# Reading a minibinder interface, edit by edit

The target is a bacterial biotin/lipoyl-binding carrier protein, or one domain of it.

Target sequence: MTEVKAELVGNVWKITAKPGDQVAEDDVLMILESMKMEIPVTAPRAGRVSEIRVKETEVVKEGQVLVVLE

Starting minibinder: SIEEEIERLKREFGRYFSLLVEEGEEWVEEMKDELSEEELRIFRFLVKEAARLYRRERRRYSIEEIGEIWFELYPNSAKFMLKNAKKAVALR

Predicted starting complex, target first:
Amino acid sequence: MTEVKAELVGNVWKITAKPGDQVAEDDVLMILESMKMEIPVTAPRAGRVSEIRVKETEVVKEGQVLVVLE
Amino acid sequence: SIEEEIERLKREFGRYFSLLVEEGEEWVEEMKDELSEEELRIFRFLVKEAARLYRRERRRYSIEEIGEIWFELYPNSAKFMLKNAKKAVALR
């Protein structure tokens, strides 16, 4: 079980992953926006997406859990 | 035209992409006096993500083509990265 956390303050621009998806290491899970720049959030390892803990437009803080991989 | 300028910028970013992947982490250290702390965090993060895109796509595309893919997907971060790559090269 791996928690994918926000590394920067930003807002959720687009969520591309869905619960149940099988992802590979480095697959893009969502895109954040910070300082008007697109910030891709990628999978740190292969796994199945267990949960998406945020919604599009939501502001996230550094350290906030975005995705859970099992 | 605007389209021609965008294409030139995309190609230019593609040419710098290999340097960003290979040397970008070292540039973060060199750019401490040029960027704000928040900009440095973003630049470091984007360089790491560029390396990840390279690893994912390198069997299908050249490194320049992968840079152009980044530009198409993330044009504003690409412009930021290009500006800072040029600055880092100029400091040497």
């Amino acid at each position: 079980m791996t928690e994918v956390k926000a590394e920067l303050v930003g807002n959720v621009w687009k969520i591309t992953a869905k619960p149940g998806d099988q992802v590979a290491e480095d697959d893009v899970l969502m895109i954040l926006e910070s300082m008007k720049m697109e910030i891709p959030v990628t999978a740190p390892r292969a796994g199945r997406v267990s949960e998406i803990r945020v919604k599009e437009t939501e502001v996230v803080k550094e350290g906030q859990v975005l995705v859970v991989l099992e | 035209s605007i389209e021609e300028e965008i294409e030139r910028l995309k190609r230019e970013f593609g040419r710098y992409f290999s340097l960003l992947v290979e040397e970008g982490e070292e540039w973060v250290e060199e750019m401490k006096d040029e960027l704000s702390e928040e900009e440095l965090r973003i630049f470091r993060f984007l360089v790491k993500e560029a390396a990840r895109l390279y690893r994912r796509e390198r069997r299908r595309y050249s490194i320049e083509e992968i840079g152009e893919i980044w530009f198409e997907l993330y044009p504003n971060s690409a412009k930021f990265m290009l500006k800072n790559a040029k600055k880092a090269v100029a400091l040497r």

Every structure and every change in binding described here is a computational prediction, not a measurement.

## Helix 2, facing the target's Asp26 and Pro40

Round 1 is Arg56Trp/Pro75Tyr. The binder's Arg56 hydrogen-bonds to the backbone of target Asp26, while Pro75 grazes target Glu38. Does predicted binding get worse or better?

Worse, so the starting design remains the incumbent, our best so far. Trp56 packs against and hydrogen-bonds to target Asp26, and Tyr75 makes a backbone hydrogen bond with target Glu38. Losses elsewhere, including Glu49's bond to target Thr42, may outweigh these gains.

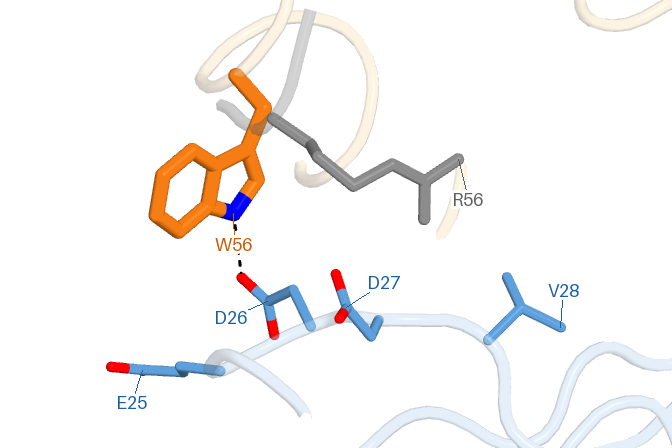
Arg56Trp beside target Asp26 and Asp27, with the old side chain gray, the new one orange and target residues blue. Only one of the repeated predictions is pictured each time, with dashes for its possible hydrogen bonds; a bond that most other predictions lack is treated as absent in the text.

Round 2 tries Phe45Tyr, on a ring that lies against target Glu7, Leu8, Ile39 and Pro40. Does the binder become less sticky?

No, it is predicted to be far stickier, and this variant becomes the incumbent. Tyr45 keeps the packing against Glu7, Leu8 and Ile39 and hydrogen-bonds to the target's Pro40 backbone. The added hydroxyl probably anchors a ring that already fits.

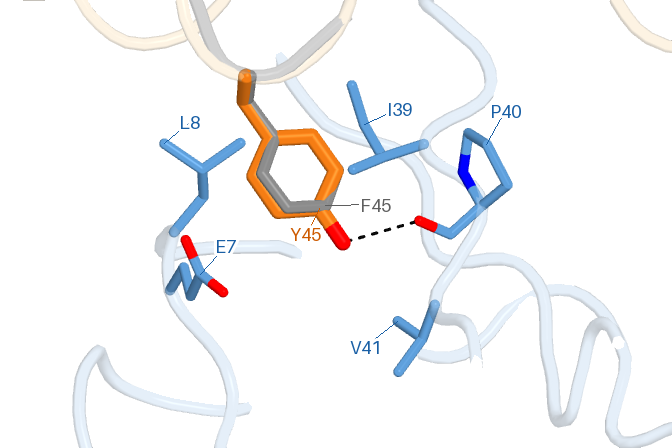
Phe45Tyr among target Glu7, Leu8, Ile39 and Pro40.

Round 3 is Glu49Gln/Arg52Ala. Glu49 touches target Pro40 and Thr42, hydrogen-bonding to the latter, and Arg52 forms a salt bridge with target Asp26. An upgrade or a downgrade?

A predicted upgrade, and both edits carry forward. Gln49 keeps the Thr42 bond and adds one to the target's Pro40 backbone. Ala52 still touches Asp26, though Arg56's bond there goes. An amide can donate a hydrogen bond to a backbone carbonyl where a carboxylate cannot, which may explain the gain, but neither edit is tested alone.

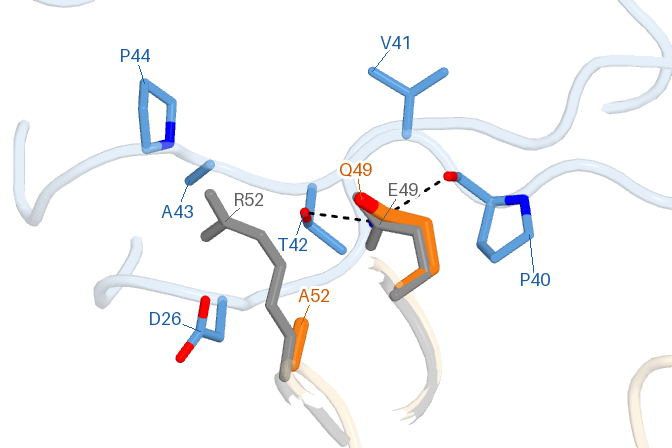
Glu49Gln/Arg52Ala near target Asp26, Pro40 and Thr42.

## Around the target's Leu8, Met37 and Pro40

Round 4 brings Arg41Ser/Tyr74Asp/Phe80Tyr. Here Arg41 only brushes target Leu8, Tyr74 covers target Ile31, Glu38 and Pro40, and Phe80 rests on target Met37. Does the variant retain less affinity than the incumbent?

Yes, far less by prediction, and no reliable bound arrangement emerges. Trading Tyr74's ring for a negative charge near target Glu38 is one plausible cause.

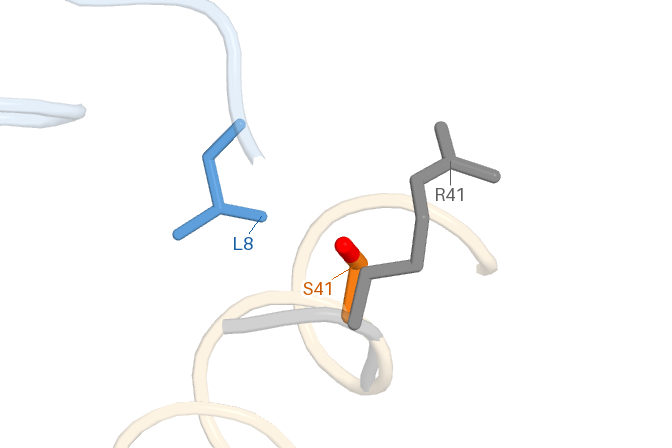
Arg41Ser near target Leu8, overlaid on the earlier design's pose.

Round 5 is Gln49Val/Ala52Phe. Gln49 bonds to target Pro40 and Thr42, and Ala52 touches target Asp26. How does this stack up against the incumbent?

Far behind in computed binding. Val49 and Phe52 still touch Pro40 and Asp26 respectively, but the hydrogen bonds vanish and the binder's Trp70 leaves Pro40. Nonpolar contact seems a poor substitute for the amide's bonds.

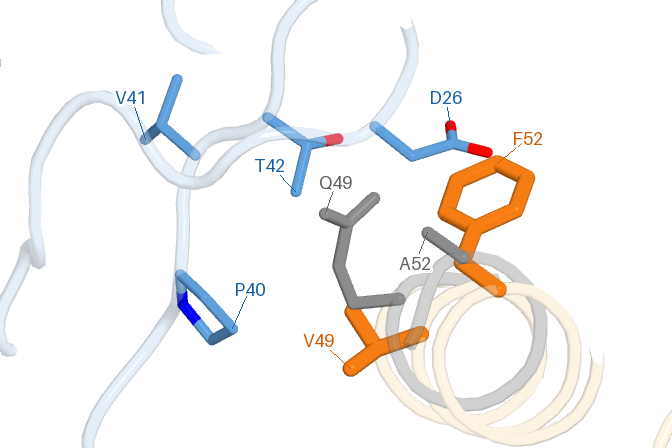
Gln49Val/Ala52Phe facing target Asp26, Pro40 and Thr42.

Round 6 combines Ile6Arg/Trp27Leu/Ile42His. Ile6 and Trp27 have no lasting target contact, while Ile42 nestles against target Leu8, Met35 and Met37. Would you expect binding to get worse or better?

Better, the prediction says, and all three edits join the incumbent. His42 keeps that packing and hydrogen-bonds to target Ser34. Leu46 gains contact with target Met37, although the binder's Glu38 and Ser77 lose contacts. Histidine plausibly suits a greasy patch with a polar rim, but the helix 1 edits may contribute too.

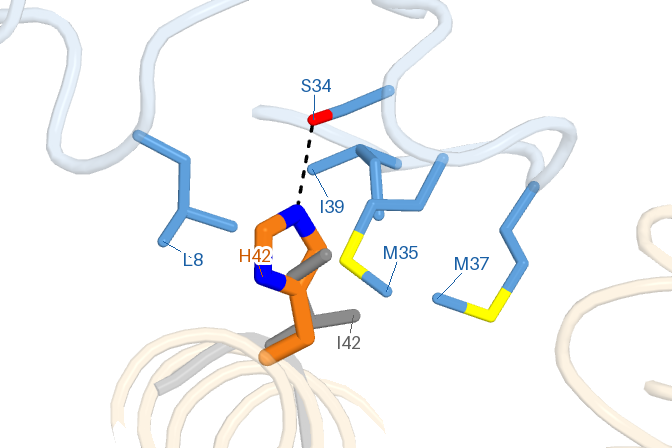
Ile42His among target Leu8, Ser34, Met35 and Met37.

Round 7 is Arg41Asn/Ser77Arg. Arg41 now forms a salt bridge with target Glu62, and Ser77 can make a backbone hydrogen bond with target Glu38. Does the binder's grip loosen?

Yes, it is predicted to loosen greatly, and the binder cannot be placed with confidence. Asparagine cannot keep the salt bridge, and arginine may crowd the close backbone approach at 77.

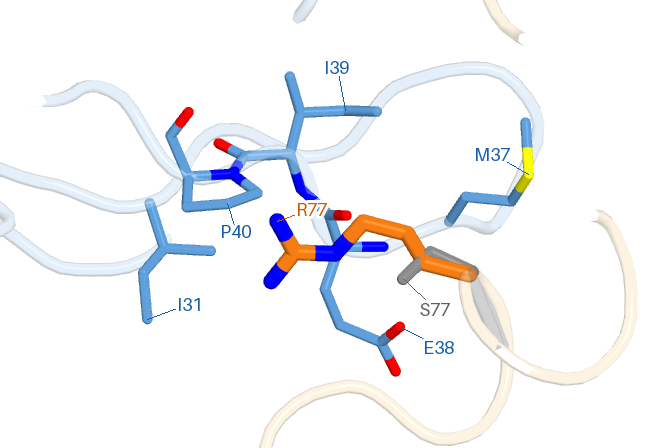
Ser77Arg near target Met37, Glu38 and Ile39, overlaid on the earlier design's pose.

Round 8 tries Glu39Asp/Phe80Pro. Glu39 skims target Met35, and Phe80 leans on target Met37. Is this a step up or down?

Neither; it is a predicted sideways move, and the incumbent stays. Both new residues keep those contacts, although Leu46 slips off Met37. Position 80 apparently does not require an aromatic ring.

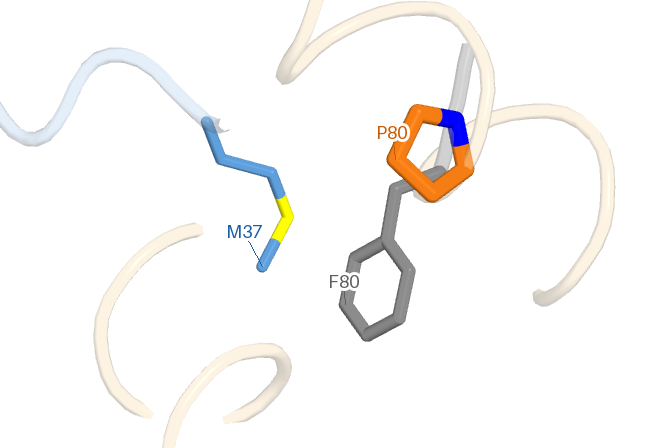
Phe80Pro beside target Met37.

Round 9 is Tyr45Met/Ala52Lys/Pro75Arg. Tyr45 packs against target Glu7, Leu8 and Ile39 and bonds to Pro40; Ala52 touches target Asp26, and Pro75 grazes target Glu38. Is less affinity retained?

Yes, computed affinity falls. Met45 keeps the packing, Lys52 adds a bond to target Thr42, and Arg75 hardly engages. Neither position 45 nor Gln49 now bonds to the Pro40 backbone, which is the likely cost.

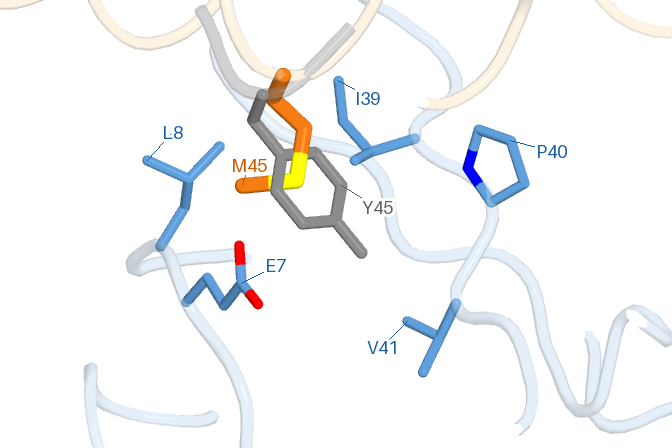
Tyr45Met among target Glu7, Leu8, Ile39 and Pro40.

## Helix 4 and the target's Glu38

Round 10 pairs Tyr45Asn/Asn76His. Tyr45 spans target Leu8 and Pro40, while Asn76 holds target Glu38 through packing and both backbone and side-chain hydrogen bonds. Where does the pair stand against the incumbent?

Far behind in predicted binding, with no trustworthy pose to inspect. Asparagine is probably too short to replace the ring, and histidine may fit poorly beside Glu38.

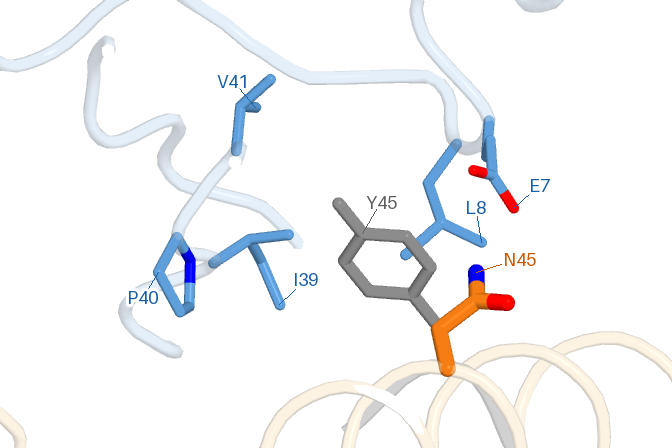
Tyr45Asn near target Leu8, Ile39 and Pro40, overlaid on the earlier design's pose.

Round 11 is Arg55Trp/Asn76His. Arg55 forms a salt bridge with target Asp26, and Asn76 bonds to target Glu38. Does modelled binding worsen or improve?

It worsens greatly. Trp55 finds no stable partner, His76 merely brushes target Glu62, and Gln49 loses its bond to target Pro40. His76 has now featured in two large losses, which makes it suspect without isolating it.

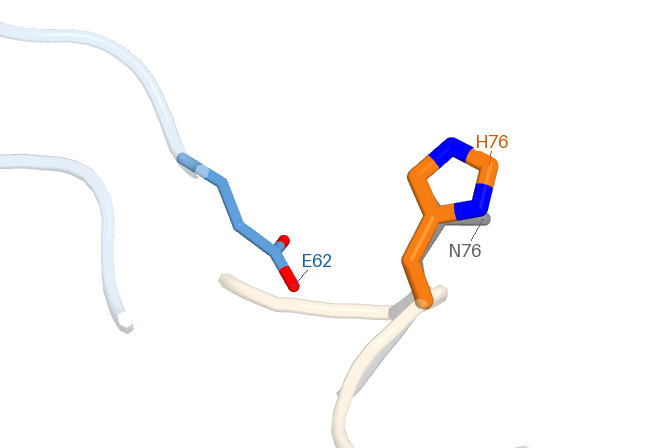
Asn76His near target Glu62, with the old binder overlaid on the new pose.

Round 12 changes that same partner of target Glu38 on its own, with Asn76Asp. Does the binder turn less sticky?

No, it is predicted to be about equally sticky, and Asn76 stays. Asp76 keeps the backbone bond but loses the side-chain bond and sets like charges close together. Perhaps the backbone bond matters more, or new packing on target Met35 and Met37 compensates.

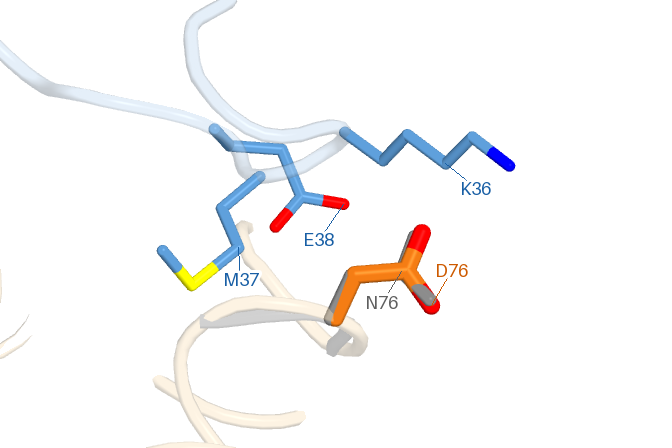
Asn76Asp beside target Lys36, Met37 and Glu38.

## The target's Glu7 and Glu62

Round 13 is Lys48Arg, at a lysine that forms a salt bridge with target Glu7. Upgrade or downgrade?

Neither, by prediction, so Lys48 remains. Arg48 makes no persistent target contact, suggesting that this bridge contributes little.

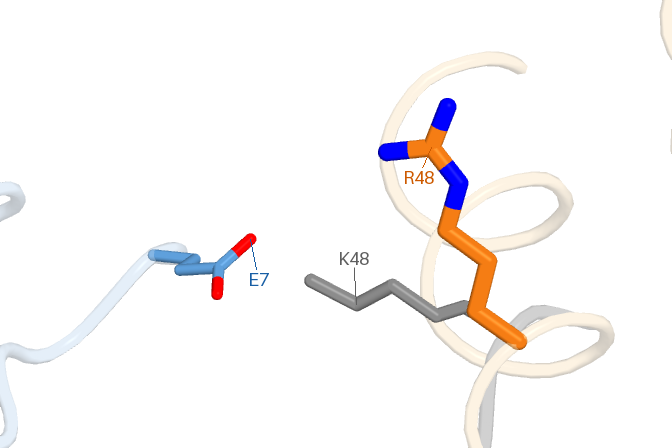
Lys48Arg near target Glu7.

Round 14 tries Glu39Arg/Arg41Lys. Glu39 lightly touches target Met35, and Arg41 pairs with target Glu62. Does the variant hold less affinity than the incumbent?

Yes, much less is predicted, and its placement is uncertain. Lysine keeps the charge but may lack arginine's reach and bonding geometry. The charge reversal at 39 could also be responsible.

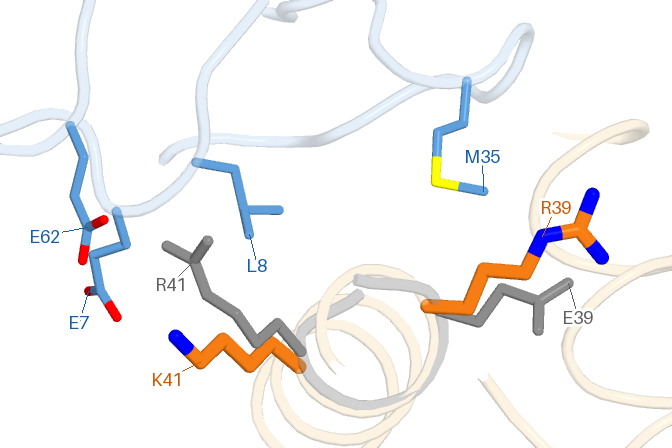
Glu39Arg/Arg41Lys near target Met35 and Glu62, overlaid on the earlier design's pose.

## The middle of helix 2 and the supporting scaffold

Round 15 is His42Leu/Tyr45Met/Pro75Asn. His42 and Tyr45 both pack against target Leu8 and bond to target Ser34 and Pro40 respectively; Pro75 grazes target Glu38. How does this compare with the incumbent?

Its predicted binding trails far behind. Leu42 and Met45 retain some packing but cannot make those bonds, and Gln49 lets go of the Pro40 backbone. Asn75 gains a backbone bond to target Glu38 while Asn76 loses its side-chain bond there. Hydrophobic contact alone again seems insufficient.

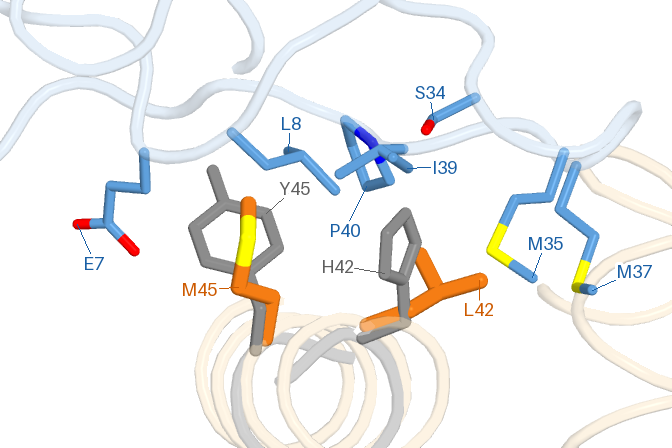
His42Leu/Tyr45Met among target Leu8, Ser34, Met37 and Pro40.

Round 16 offers Tyr45Leu/Ala52Asn. Tyr45 lies on target Glu7, Leu8 and Ile39 and bonds to Pro40, and Ala52 meets target Asp26. Worse binding or better?

Worse, as computed. Leu45 preserves the packing and Asn52 bonds to target Thr42, but positions 45 and 49 lose their bonds to the Pro40 backbone. As in round 9, a bond to Thr42 seems unable to replace them.

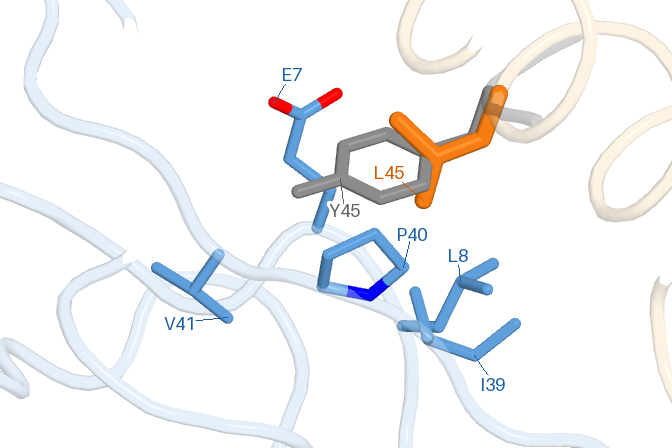
Tyr45Leu among target Glu7, Leu8, Ile39 and Pro40.

Round 17 is Met31Arg/Met81Leu, at binder positions with no regular target contact. Is any stickiness lost?

No, predicted binding is about level, and the incumbent stands. Neither new residue engages the target, and added packing elsewhere, on target Ser34, Met35 and Met37, brings no evident benefit.

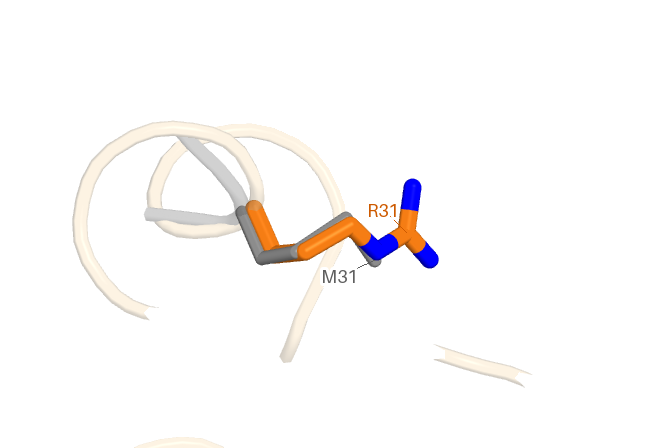
Met31Arg, with no target residue close enough to draw.

## The whole interface

The best design is the round 6 variant, predicted to bind far better than the start. It carries Ile6Arg/Trp27Leu/Ile42His/Phe45Tyr/Glu49Gln/Arg52Ala.

Final sequence: SIEEERERLKREFGRYFSLLVEEGEELVEEMKDELSEEELRHFRYLVKQAAALYRRERRRYSIEEIGEIWFELYPNSAKFMLKNAKKAVALR

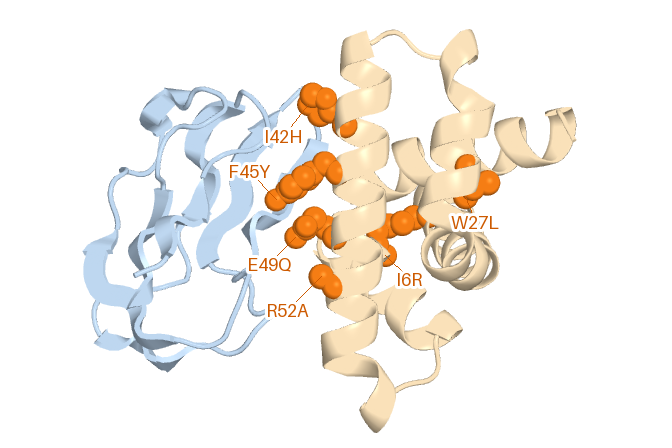
The final complex, with the target pale blue, the binder pale orange and side chains that differ from the start as orange spheres.

So what does this target want? The predictions favor helix 2 side chains that pack and hydrogen-bond at once. The clearest case is Tyr45, whose ring covers target Leu8 and Ile39 while its hydroxyl reaches the Pro40 backbone. Gln49, bonding to target Pro40 and Thr42, and His42, bonding to target Ser34 beside the methionines, fit the same pattern, though each arrives with other edits.

Around that core, the predictions favor keeping Arg41 near target Glu62, Arg55 and a small Ala52 near target Asp26, the Tyr74 ring over target Ile31 and Pro40, and compact residues at 76 and 77 beside target Glu38. That evidence comes mostly from combined edits. Binder positions 31, 48, 80 and 81 tolerate the replacements tried. The changes to avoid, on these predictions, are replacing Arg41, adding bulk at 76 or 77, and giving up the hydrogen bonds at 42, 45 or 49 for purely nonpolar contact.